Design review of a minibinder against a HicB-like antitoxin

The target was a bacterial protein containing a HicB-like antitoxin domain, of the kind found in toxin-antitoxin systems. The sequence used may represent only one domain of the protein.

Target sequence: MRYAIVIEKGESNYGAYVPDLPGCVAVGETLTEVRRLIEEAIEMHLEDMQENQQTIPVPVSTCEYVETRCTKSTSISFSG

Starting binder, 79 residues: MTKEEFRKLFKRFGKEANVEKAKEISDVFKNNAHLLSEEDLEELLEELFESVAKQLSETLAKQQVDFVKRLYEKYKKQQ

This is the structural model for those sequences.
Amino acid sequence: MRYAIVIEKGESNYGAYVPDLPGCVAVGETLTEVRRLIEEAIEMHLEDMQENQQTIPVPVSTCEYVETRCTKSTSISFSG
Amino acid sequence: MTKEEFRKLFKRFGKEANVEKAKEISDVFKNNAHLLSEEDLEELLEELFESVAKQLSETLAKQQVDFVKRLYEKYKKQQ
């Protein structure tokens, strides 16, 4: 089962969140670190939901790149 | 625990949101949520929101604030 994530680059760090799992976040110093941290956060979030006998949300979100005319060299990465 | 100690805890979570820091907050609230008033909680959550929003985004700031608020409410009810 796969959940879409969104990664944001800050001034000195990175943050990630999971659209289909509200409250599931990670913040770290590097992209590599945040990718690892959000995986761990997802597992913890799902374990907590199972322990509280909550229904696990079905992943319904996807993320895509859309090209624009404003900047040819700018892109937003989807993680996968 | 004092209000300032809670402030430092929230600040560490804003800098590094991960499983370890999430468990740290949970452990602290388990025994100390009653020592932090709802008024002080809201003040500290506003500080967390502003810090994360400045560094990253309002979307991430809201996610972190919501996580902490839900934990507080969970353990406040157990007391």

The site covered target strands and connecting loops from Glu8 to Val27, along with a helical surface that included Leu37, Glu40 and Met44. In the starting complex, binder Leu56, Leu60 and their neighbours lay against the strands. Binder Ala17 formed a backbone-to-backbone hydrogen bond with target Val27, and binder Asn18, Val19 and Ala22 met the helical surface.

All structures and outcomes described here were predicted by a model, and none was tested in an experiment. Each round made an edit to the parent sequence, meaning the best design up to that point.

Round 1. The Leu56 to Trp variant, set against the parent sequence, was predicted to be a weaker binder. From the loop between binder helices 3 and 4, leucine had rested on target Tyr14, Gly15 and Val27. Tryptophan kept the latter two and reached Glu8, Gly10 and Asn13, but left Tyr14, while binder Leu60 lost touch with target Glu8 and Ala16. The bulky indole may have gained its reach at the expense of neighbouring packing.

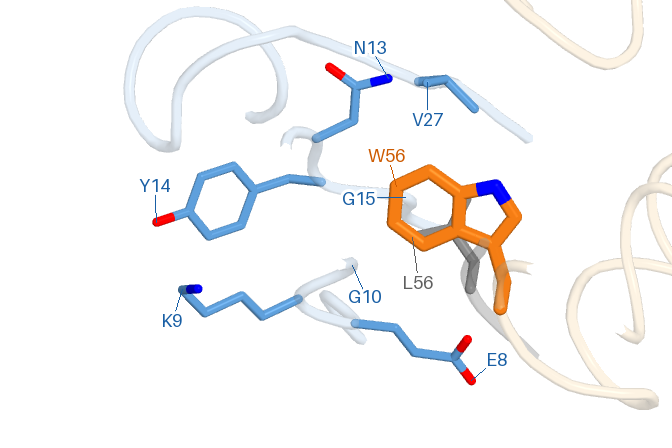
Leu56 to Trp, with the old side chain in gray, the new one in orange and target residues, including Glu8, Tyr14, Gly15 and Val27, in blue. These views use one predicted model apiece and draw its polar contacts as dashes; the text goes by what most predictions agree on, which may be fewer bonds.

Round 2. Once Leu60 to Lys was introduced, the predicted interaction weakened. Leucine, on binder helix 4, had lain across target Glu8, Gly15, Ala16 and Tyr17. With lysine, the binder adopted another pose, in which the new residue hydrogen-bonded to the backbone of target Pro22. Burying a charge against this largely nonpolar strand surface was probably unfavorable.

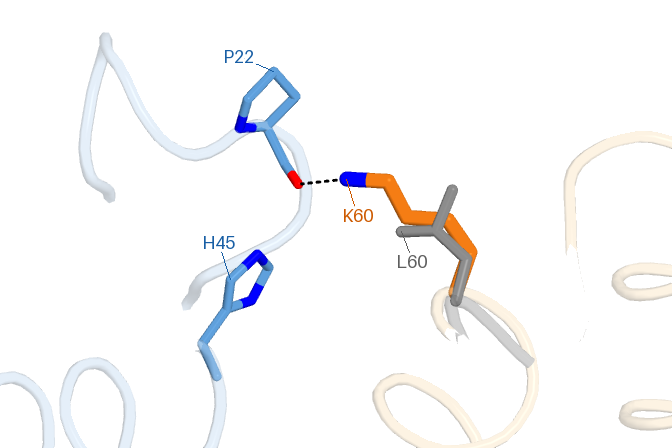
Leu60 to Lys near target Pro22 and His45, with the old binder overlaid on the new pose.

Round 3. Leu56 to Ala gave a binder computed to be far looser than the parent sequence. The model could no longer place it reliably on the target. A lone methyl group was presumably too small to replace leucine's cover over target Tyr14, Gly15 and Val27, suggesting that this loop position anchored the complex.

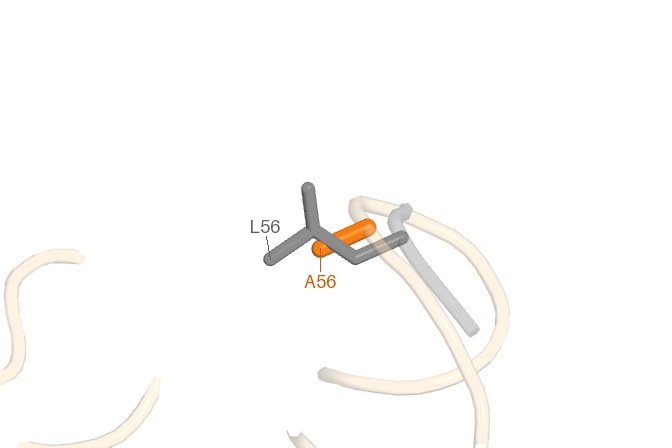
Leu56 to Ala, with the old binder overlaid on the new pose and no target residue near enough to draw.

Round 4. In this model, Leu56 to Arg appeared to leave the binder much worse at binding the target. Leucine's packing on the target strands gave way to an uncertain placement of the whole binder. Arginine has ample length, so the likely difficulty was its flexible, charged side chain, which is costly to strip of water.

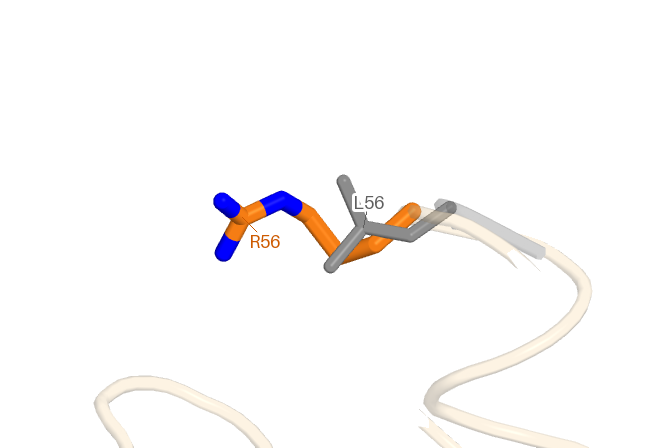
Leu56 to Arg, with the old binder superimposed on the new pose and no target residue within drawing range.

Round 5. From what the model said, Gln55 to Ala likely diminished binding. Glutamine, on binder helix 3, had hydrogen-bonded to target Asn13, whereas alanine only grazed Gly10, Glu11 and Asn13. This target loop seemed to reward a polar partner, which a methyl side chain could not provide.

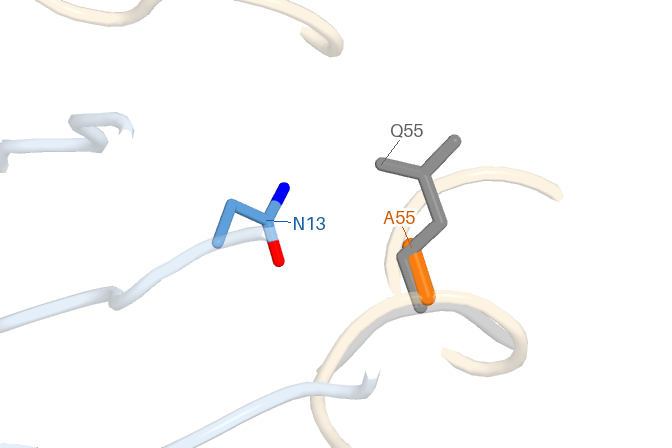
Gln55 to Ala beside target Asn13.

Round 6. With Arg70 to Phe applied, binding was expected to be reduced. Arginine, on binder helix 4, had formed a hydrogen bond to the backbone of target Pro22, and the variant had no dependable docking arrangement. A phenyl ring offers neither hydrogen-bond donors nor positive charge, and either loss could have mattered against this acidic target.

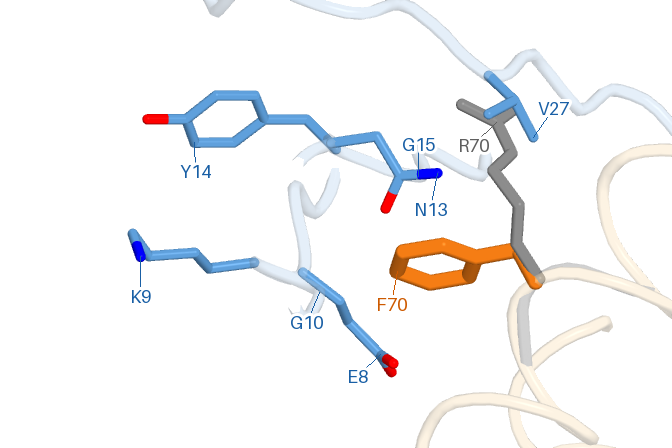
Arg70 to Phe, with the old binder overlaid on the new pose and target residues including Glu8, Tyr14 and Val27.

Round 7. Compared with the parent sequence, the Gly14 to Leu variant was modelled as a weaker binder. At this position in binder helix 1, both residues made only glancing contact with target Val27. Binder Ala17, however, lost its packing against target Ala26 and its backbone hydrogen bond to Val27. The added bulk may have prevented the close approach that the two backbones needed.

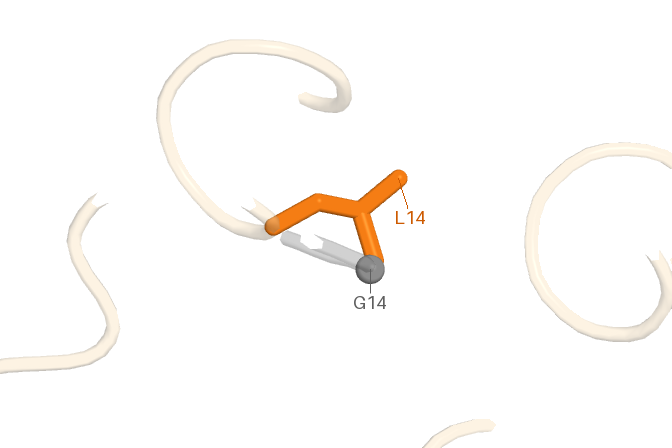
Gly14 to Leu in the binder, with no target residue close enough to show.

Round 8. Once Ser57 to His was introduced, the computed interaction weakened sharply. Serine, in the loop before binder helix 4, had hydrogen-bonded to target Glu8. With histidine, the model found no convincing pose. Histidine can also donate a hydrogen bond, but its ring probably could not fit the geometry that suited a small hydroxyl.

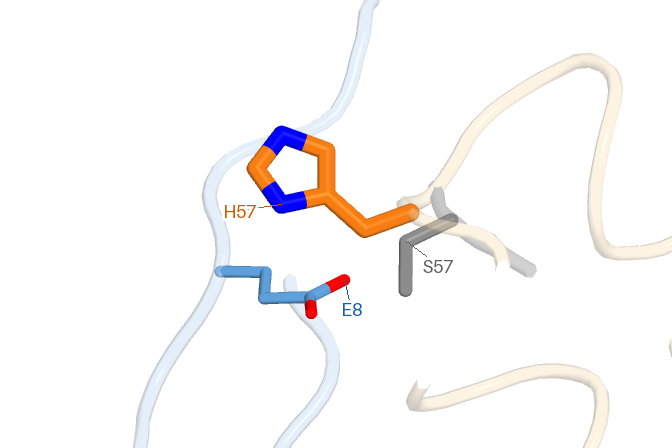
Ser57 to His beside target Glu8.

Round 9. For Leu56 to Asn, the prediction was looser binding than with the parent sequence. The binder shifted pose, and asparagine found no stable contact to replace leucine's with target Tyr14, Gly15 and Val27. Because the two side chains are similar in size, the result pointed to a need for nonpolar character here.

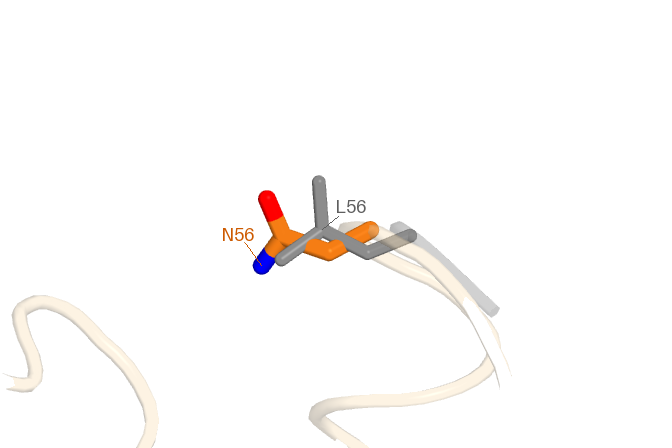
Leu56 to Asn, with the old binder laid over the new pose and no target residue near enough to appear.

Round 10. In this model, Leu56 to Phe appeared to make the binder far better at binding the target. Phenylalanine retained leucine's contacts with target Tyr14, Gly15 and Val27 and added Glu8, Gly10 and Asn13. Binder Ser57 also gained a backbone hydrogen bond to target Glu8. Glycines leave a shallow, open surface that plausibly suited a flat ring. Tryptophan had reached similarly far, but phenylalanine did so without giving up target Tyr14 or disturbing binder Leu60. The edit was carried forward.

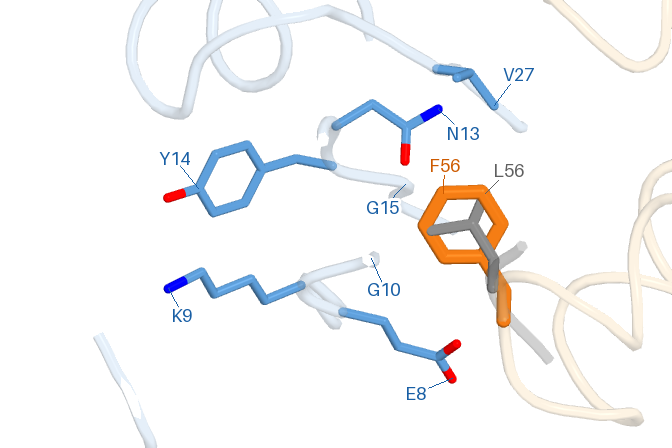
Leu56 to Phe among target Glu8, Lys9, Gly10, Asn13, Tyr14, Gly15 and Val27.

Round 11. According to the model, Lys23 to Arg likely had no appreciable effect on binding. Lysine, on binder helix 2, had no persistent target contact, and arginine merely brushed target Met44. Exchanging one long, positive side chain for another at the rim apparently changed little, and lysine stayed.

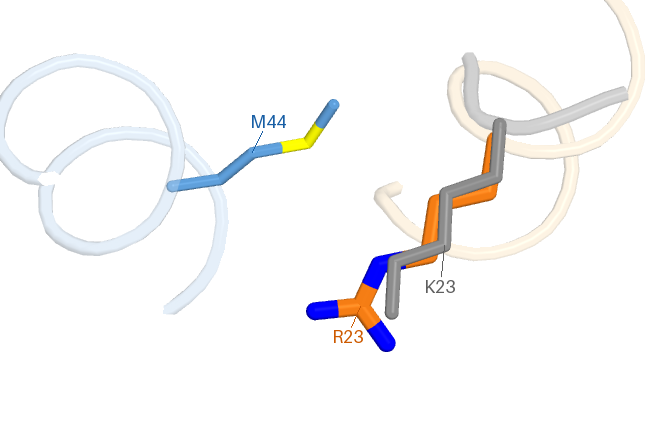
Lys23 to Arg near target Met44.

Round 12. With Gln55 to Asn applied, predicted binding was enhanced. Asparagine preserved the hydrogen bond to target Asn13, added one to the backbone of Glu11 and packed against Gly10. Shortening the side chain by one methylene seemed to position the amide better against this loop, whereas alanine had removed it altogether. Asn55 joined Phe56 in the parent sequence.

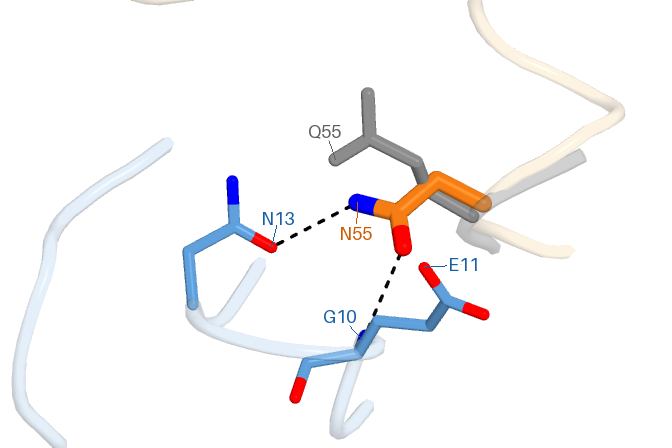
Gln55 to Asn with target Gly10, Glu11 and Asn13.

Round 13. The Gln64 to Phe variant, set against the parent sequence, was predicted to be a stronger binder. Glutamine, on binder helix 4, had touched target Val25, while phenylalanine spanned Val25 and Val27. Binder Ala17 gained contact with target Val25, and binder Lys23 with target Met44, although binder Phe56 left target Val27 and binder Leu60 left target Ala16. A hydrophobic cover for the two valines probably outweighed those losses. Phe64 was kept.

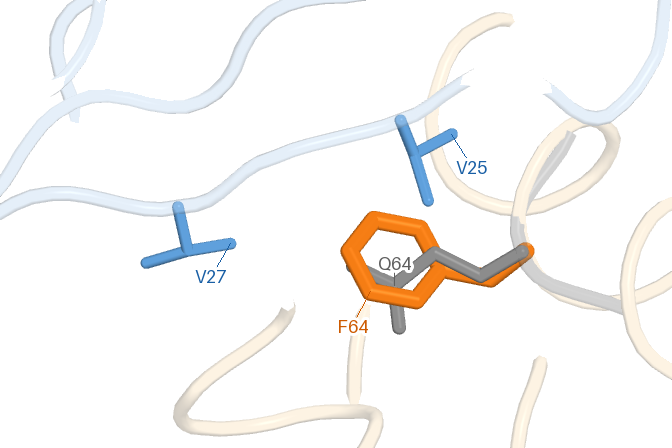
Gln64 to Phe beside target Val25 and Val27.

Round 14. Once Ala22 to Gly was introduced, the modelled interaction persisted at about the same strength. Alanine, on binder helix 2, had leaned on target Met44, and glycine made no lasting contact. That small patch of packing apparently contributed little. The parent sequence retained alanine.

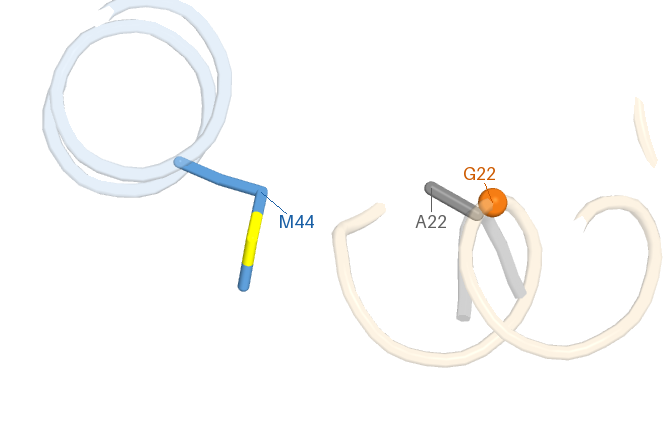
Ala22 to Gly near target Met44.

Round 15. Phe64 to Leu produced a binder expected to be looser than the parent sequence. Leucine held target Val25 but missed Val27. Binder Phe13 and Ala17 both lost target Val25, binder Lys23 lost target Met44, and binder Glu16 approached the like-charged target Glu33. Binder Phe56 and Leu60 recovered target Val27 and Ala16, respectively, but this evidently did not compensate. Hydrophobicity alone seemed insufficient without the breadth of the phenyl ring.

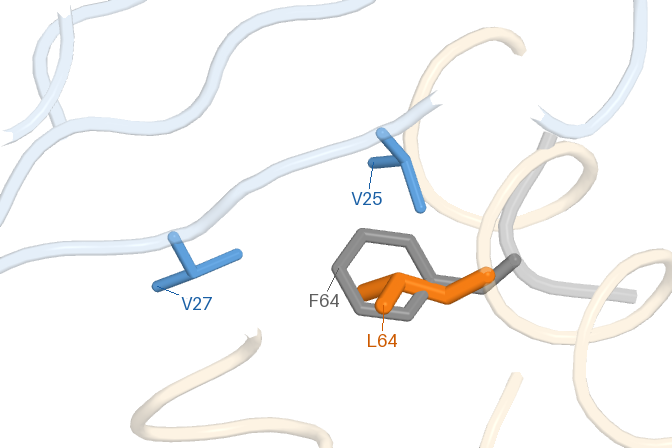
Phe64 to Leu with target Val25 and Val27.

Round 16. In this model, Leu60 to Phe appeared to leave the binder far worse at binding the target. Leucine had contacted target Glu8, Gly15 and Tyr17. The ring gave up Glu8 and spread onto Ala16, Val25 and Val27, while binder Phe13 and Ala17 lost target Val25 and binder Val19 lost target Met44. It may have crowded the valines already covered by binder Phe64, widening its own footprint at a cost to the rest of the interface.

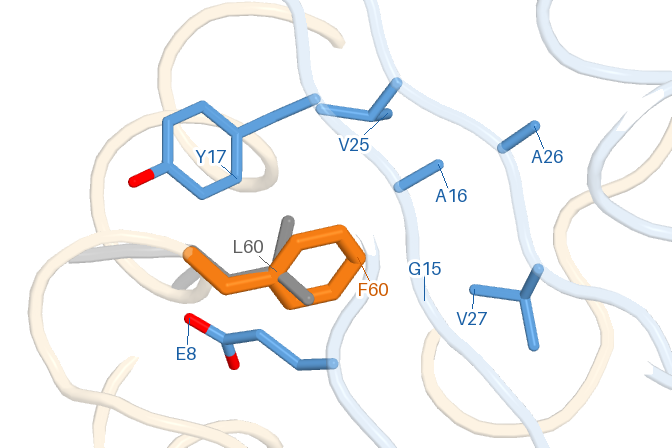
Leu60 to Phe among target Glu8, Gly15, Ala16, Tyr17, Val25, Ala26 and Val27.

Round 17. From what the model said, Phe64 to Trp likely diminished binding greatly. Tryptophan met target Val25 and Val27, as phenylalanine had, so its own contacts did not explain the drop. Elsewhere, binder Phe13, Ala17 and Asn18 lost their packing against target Val25, Val27 and Leu37, respectively. The larger ring may have pushed that stretch of the binder away from the target.

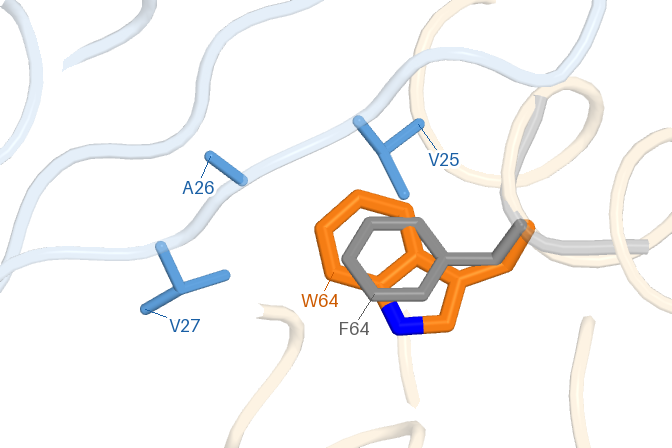
Phe64 to Trp beside target Val25, Ala26 and Val27.

The best design overall came from round 13 and carried Leu56 to Phe, Gln55 to Asn and Gln64 to Phe. It was predicted to bind far better than the starting binder, and its interface was modelled with confidence.

Final sequence: MTKEEFRKLFKRFGKEANVEKAKEISDVFKNNAHLLSEEDLEELLEELFESVAKNFSETLAKQFVDFVKRLYEKYKKQQ

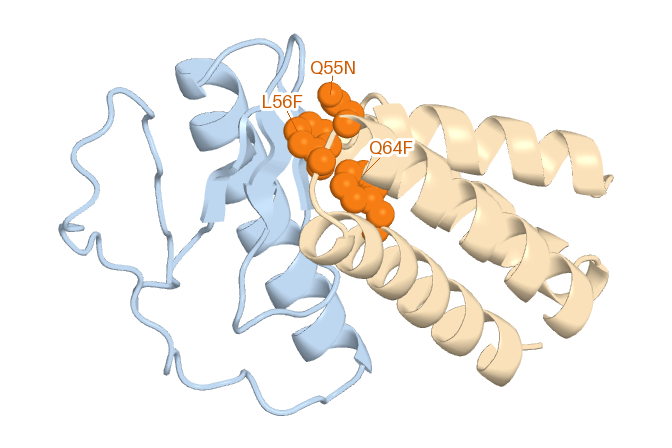
The whole final complex, with the target in pale blue, the binder in pale orange and the changed side chains, Asn55, Phe56 and Phe64, as orange spheres.

The predictions favored a closely sized hydrophobic core over the target strands: binder Phe56 on the surface around target Gly10 and Gly15, binder Leu60 against target Gly15 and Tyr17, and binder Phe64 across target Val25 and Val27. Beside that core they favored short polar side chains, with binder Asn55 bonding to target Glu11 and Asn13, and binder Ser57 to target Glu8. Glycine was preferred to leucine at binder position 14, probably because it left room for the backbone bond between binder Ala17 and target Val27.

Arginine was preferred to phenylalanine at binder position 70, although its partners changed. In the final complex, it and binder Lys74 formed salt bridges with target Asp48. Binder Asn18, Val19, Thr59, Gln63 and Phe67 also lined the interface but, like Phe13 and Lys74, were never varied. Binder positions 22 and 23 tolerated the modest edits tried.

The predictions argued against charge at binder positions 56 and 60, a tiny or polar residue at 56, the smaller leucine at 64, and loss of the amide at 55. They also disfavored excess bulk, whether tryptophan at 56 or 64, phenylalanine at 60 or histidine at 57. The side chains they favored filled their own patch of the target while leaving neighbouring binder residues room to stay seated.